The target is a cyclase from Actinomycetota.

Target sequence: MPIFEGSIDIDVPIEAVFAFHLDTRNVPSVTPPTQQVTEIEGTFPLVLGAEVQMMIRQDPIPTAQPWKIRVTALEEPTLIVDELFDNPNFVHFIHTHRFAPNATGGTTLTDHIDWEMPNSMAGRMATPIAKGILEKVFTARQERTKALLEAEHAGSV

Starting binder: MPLSREGFYIALALKIYENGDLDQFVEFMLAIWKENPDAVRAFFRRNPRLYRRFLRLYRRRRRR

Folding the sequences together gives this model.
Amino acid sequence: MPIFEGSIDIDVPIEAVFAFHLDTRNVPSVTPPTQQVTEIEGTFPLVLGAEVQMMIRQDPIPTAQPWKIRVTALEEPTLIVDELFDNPNFVHFIHTHRFAPNATGGTTLTDHIDWEMPNSMAGRMATPIAKGILEKVFTARQERTKALLEAEHAGSV
Amino acid sequence: MPLSREGFYIALALKIYENGDLDQFVEFMLAIWKENPDAVRAFFRRNPRLYRRFLRLYRRRRRR
């Protein structure tokens, strides 16, 4: 079962880190150069049951593809879960965001993605490629989120 | 323009080809072809130089 999991410490209070993630319109500010996220539609800040629609262009795929998610769990300020729907390329794609205070007054962010491609020969061959893409994208998103939020927090005087 | 499942797979196979993993490229294209031969034919009709390259790689692979 393919799983991505990564954690990063962000020297920003948990409330601010959590609030950043309640607005999907923040995602373009932290995507790596291999990905563009556009046409974001939804009601923000996110609430349980909210649906978000967006267009994602991810290398090596040259065209933007629709990406629709629904918030299936939300516990402020510690948990956001969203789940992909209406997508022909995944059996499921469940993204859990966990937030915990750390020992220095900052936040540990953990992203956990439980995903699966169709059970076919082509789907099985696609799986390791998708795994590598997800690892690079979400590692980069975590690093960019840290950099952005820490810079904003330091500059808020 | 959303990609079909096969269009998505073909895009991944092209990345494999660009990386120089030629045996894996042939294997992936054959797997996609088995699932939807019309999609693969349409793709190769639009990309004839790549089709000729694929055929050479496929034939070389079969001799070994």

Every structure and binding outcome described here is a computed prediction, and none comes from an experiment.

Q: What does L12→V, in the binder's first helix, do to the starting design?

A: Predicted affinity falls. L12 lies against target P60, A126 and I129, bridging a loop and a helix, whereas the valine variant cannot be placed reliably on the target. Valine is also nonpolar, but it may be too short to span that gap. The starting design stays.

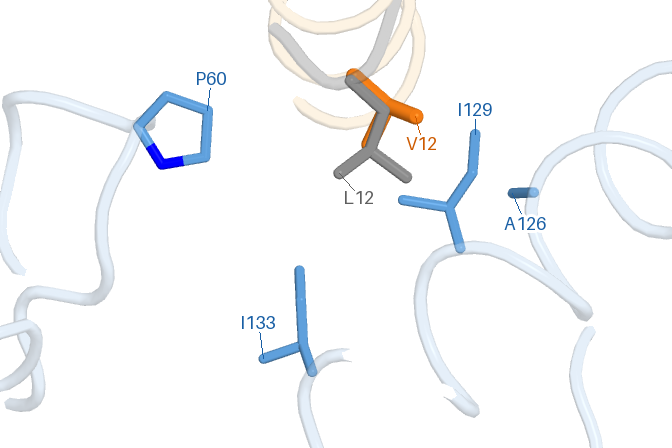
L12→V near target P60, A126, I129 and I133, with the old side chain in gray, the new one in orange and target residues in blue. The close-ups each come from a single predicted structure, whose polar contacts are dashed; the text follows the consensus of the predictions, so the two can differ.

Q: How does the starting design respond to F8→L, a turn earlier in that helix?

A: The mutation is expected to help. F8 touches target I61, N89 and M117; leucine keeps I61 and N89 and trades M117 for Q65, while binder L3 loses its side-chain contact with Q65. A smaller aliphatic group may fit beside this target loop more comfortably than a rigid ring. This becomes the best design so far.

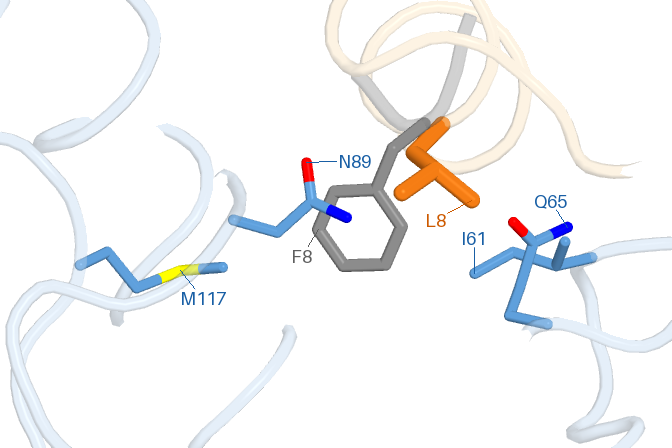
F8→L with target I61, Q65, N89 and M117.

Q: With L8 in place, what follows from F28→Q in the binder's second helix?

A: Predicted affinity falls sharply. F28 rests on A122, M125, A126 and I129, a nonpolar face of a target helix, and with glutamine the binding mode becomes uncertain. An amide is probably costly to bury where no side chain can replace its hydrogen bonds to water. F28 is kept.

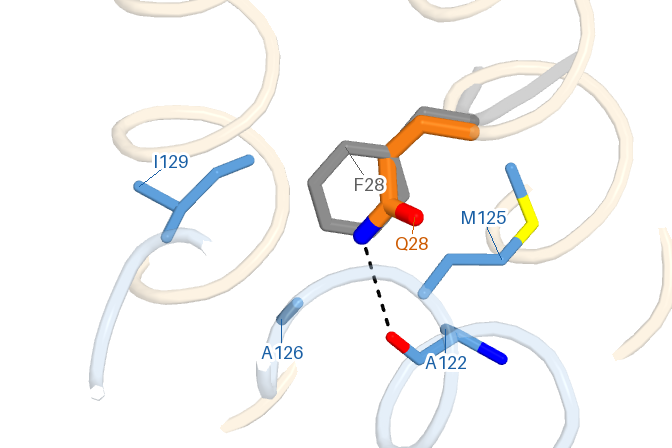
F28→Q with target A122, M125, A126 and I129.

Q: What about the shorter amide, F28→N?

A: This is expected to hurt badly too, and it is dropped. Again no dependable placement emerges to compare with the ring's seat on the target helix. Asparagine has glutamine's polarity with less reach, so the same explanation plausibly applies.

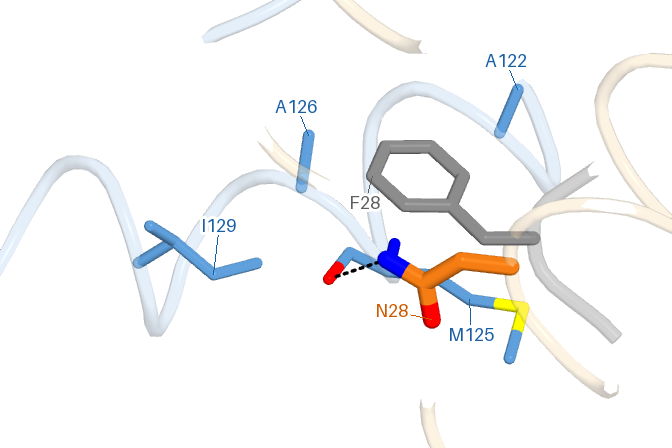
F28→N with target A122, M125, A126 and I129.

Q: Does the shape of the side chain matter in L8→I?

A: Yes, predicted affinity rises. Isoleucine keeps leucine's contacts with target I61 and Q65 and lets go of N89, while binder L3 gains contact with target P62. The two side chains are isomers, so branching nearer the backbone may let the binder settle better against this loop. The best design so far now carries I8.

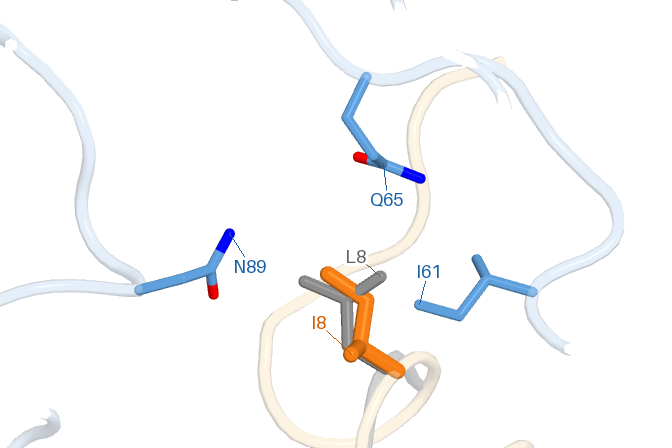
L8→I with target I61, Q65 and N89.

Q: What happens with R5→W, near the start of the first helix?

A: It is expected to hurt. R5 hydrogen-bonds to the backbone of target P88 and leans on P118. Tryptophan does neither and only grazes target N89 and A122, although binder Y9 picks up target M117. A stiff ring seems a poor substitute for a long, flexible, charged side chain here, and R5 stays.

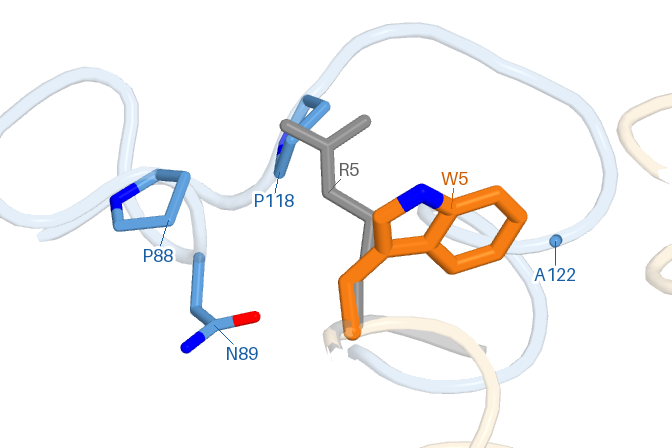
R5→W with target P88, N89, P118 and A122.

Q: And if the charge is retained, with R5→K?

A: Predicted affinity is about unchanged. Lysine only brushes target P88, N89 and P118, without arginine's hydrogen bond, and binder Y9 loses target G123. That bond therefore looks dispensable, and length or positive charge may matter more. The mutation is not adopted.

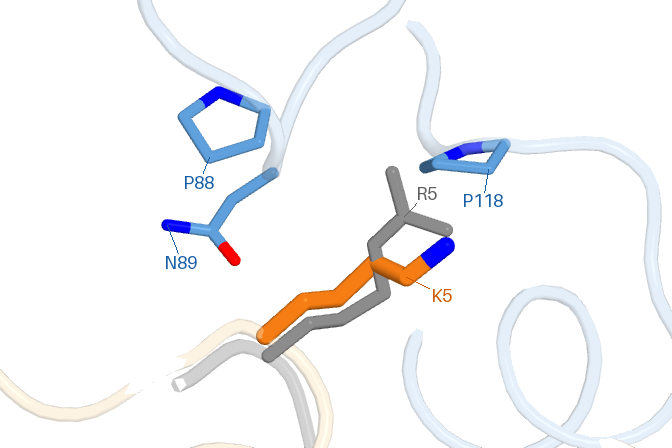
R5→K with target P88, N89 and P118.

Q: How does the first helix take a pair of charges, Y9→K + L12→E?

A: Predicted affinity drops steeply. In the best design so far, Y9 covers target A122, G123 and A126, and L12 meets target P60, I61 and I129. The variant has no trustworthy position on the target. Burying charges against these nonpolar surfaces is a likely cause, but the trial cannot separate the two mutations. Both are discarded.

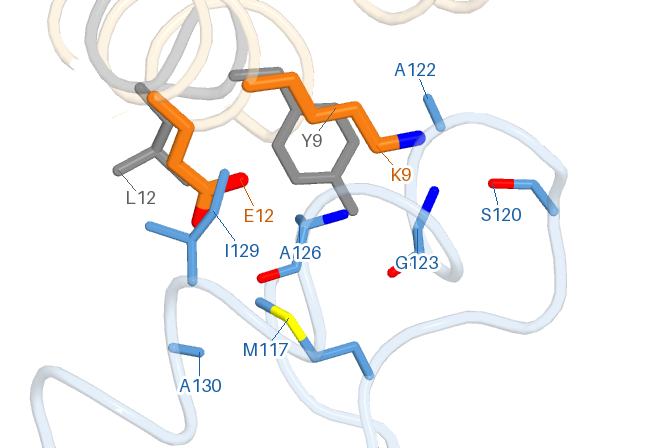
Y9→K + L12→E, laid onto the earlier design's pose, with target M117, S120, A122, G123, A126, I129 and A130.

Q: What is the effect of I16→L, farther along the first helix?

A: Little difference in binding is predicted. Either side chain touches target I129, which suggests that this spot accepts a medium-sized nonpolar group with either branching pattern. I16 remains for now.

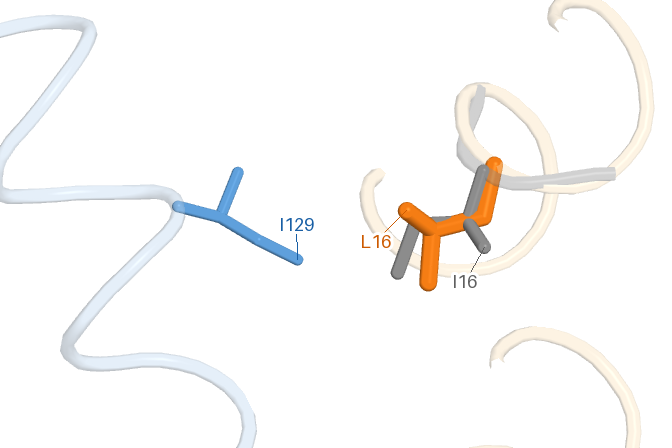
I16→L with target I129.

Q: What comes of enlarging a small first-helix residue, A11→V?

A: Predicted affinity holds roughly level. Alanine touches target I61, and valine extends to P60 and P62 as well. Elsewhere, binder L3 loses target P62, binder F28 loses target I129, and binder E35 loses its hydrogen bond to the backbone of target A122. The gains and losses may cancel, so A11 stays.

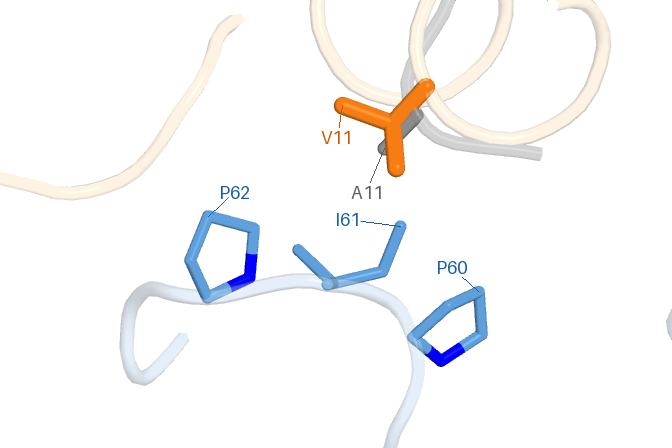
A11→V with target P60, I61 and P62.

Q: How does a different ring fare in F28→H?

A: It is expected to hurt a great deal. Histidine touches target M125 and hydrogen-bonds to its backbone, but gives up phenylalanine's contacts with target A122, A126 and I129. As with the amides, a polar group appears unable to replace broad nonpolar coverage, even when it finds a partner. F28 is retained.

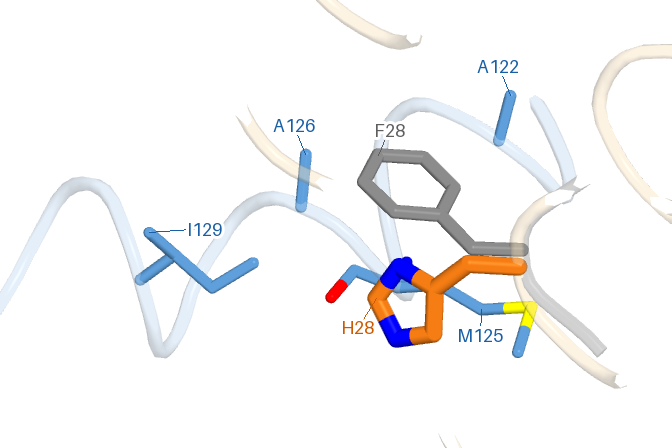
F28→H with target A122, M125, A126 and I129.

Q: What does a short polar side chain bring in R5→S?

A: Predicted affinity declines. Serine forms a hydrogen bond to target N89 but loses arginine's links to target P88 and P118. Taken with tryptophan and lysine, this suggests that the position favors a long, positively charged side chain over simply having a hydrogen bond. The mutation is set aside.

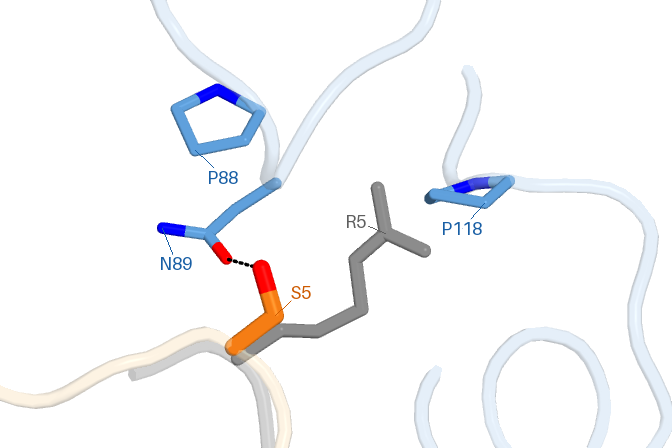
R5→S with target P88, N89 and P118.

Q: What is the result of K15→H + I16→L, neighbors in the first helix?

A: The pair is expected to help. Position 15 still touches target P60 and position 16 still touches target I129, while binder L12 regains contact with target A126. I16→L alone made little difference, which points to histidine or to the combination. Its ring may sit well against proline, though the contacts offer little explanation. Both mutations join the best design so far.

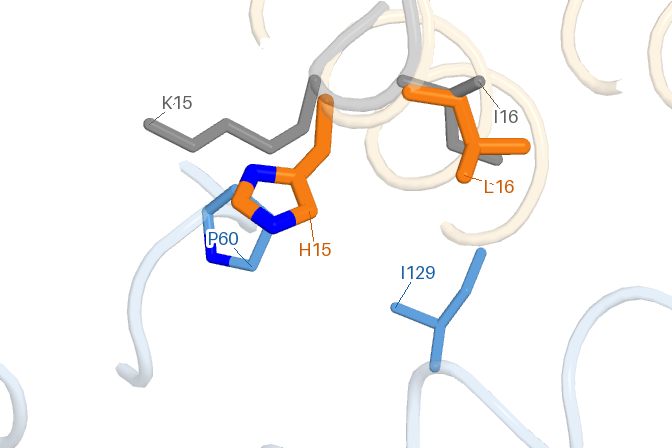
K15→H + I16→L with target P60 and I129.

Q: How does the second helix handle the added bulk of F28→Y + A31→F?

A: A large fall in affinity is predicted. Tyrosine keeps target A122, M125 and A126 and adds a hydrogen bond to the backbone of A122, but loses I129. At binder position 31, phenylalanine keeps target M121 and exchanges A122 for M125. The hydroxyl may be unwelcome, or the added ring may crowd the helices; the trial cannot tell which. Neither mutation is kept.

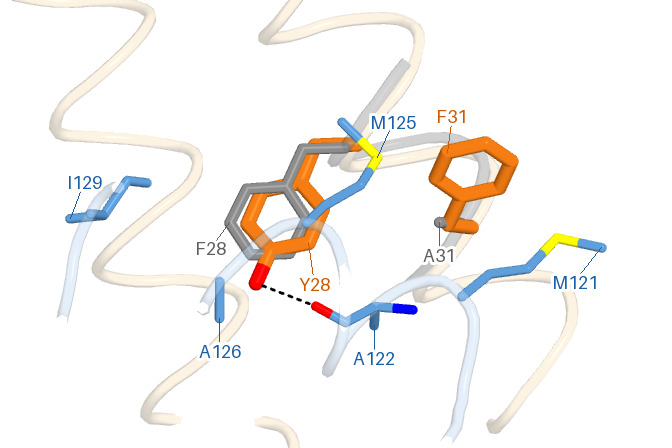
F28→Y + A31→F with target M121, A122, M125, A126 and I129.

Q: What if a flexible chain replaces a ring, as in Y9→M?

A: Predicted affinity falls a long way. Of tyrosine's contacts with target A122, G123 and A126, methionine keeps only A126, and binder R5 loses its hydrogen bond to target P88. Alanine and glycine leave a shallow surface that a flat ring probably covers better than a thin chain. Y9 stays.

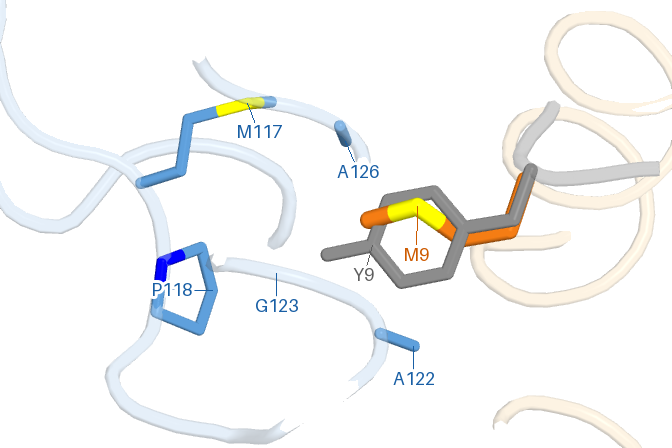
Y9→M with target M117, P118, A122, G123 and A126.

Q: What does L3→R do in the binder's N-terminal loop?

A: This mutation is expected to hurt. L3 rests against target P62 and makes a backbone hydrogen bond with target Q65. Arginine loses both and only skims target M55, A64 and Q65, while binder P2 parts from target P66. Leucine probably helps hold the loop in register, so it is retained.

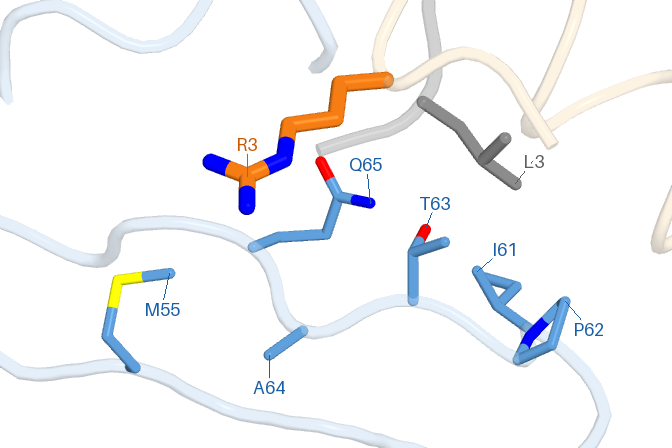
L3→R with target M55, I61, P62, T63, A64 and Q65.

The best design overall carries F8→I + K15→H + I16→L. It is predicted to bind far better than the starting design, and its interface is modelled with confidence.

Final binder: MPLSREGIYIALALHLYENGDLDQFVEFMLAIWKENPDAVRAFFRRNPRLYRRFLRLYRRRRRR

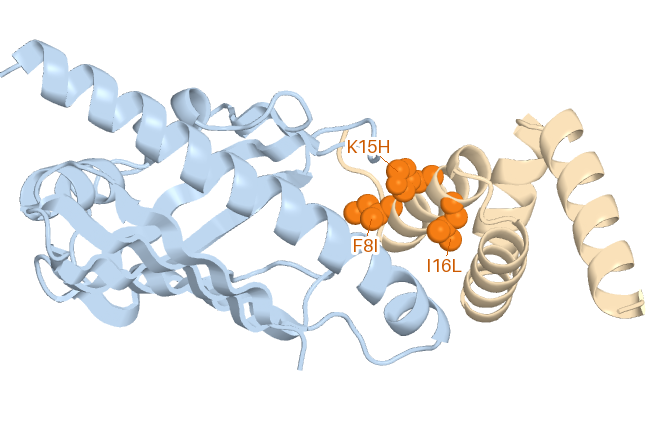
The final complex, with the target in pale blue, the binder in pale orange and the side chains that differ from the start as orange spheres.

For this target, the predictions favor nonpolar coverage of the helix from M121 to I129 and of the loop around P60 and I61. On the binder, that means phenylalanine at 28, tyrosine at 9 and leucine at 12 bridging helix and loop. Position 8 prefers isoleucine to leucine, and leucine to phenylalanine. At the edges, the predictions favor leucine at 3, arginine or lysine at 5, and histidine at 15 paired with leucine at 16, while position 11 accepts alanine or valine. Binder P2, E27, A31 and E35 also touch the target, E35 through hydrogen bonds to S120 and A122, but none was varied alone.

The predictions argue against polar replacements at binder position 28, a shorter side chain at 12, methionine at 9, tryptophan or serine at 5 and arginine at 3. They also disfavor charges at 9 and 12 together, and extra bulk at 28 and 31 together. A new hydrogen bond is not expected to make up for lost nonpolar contact on this surface.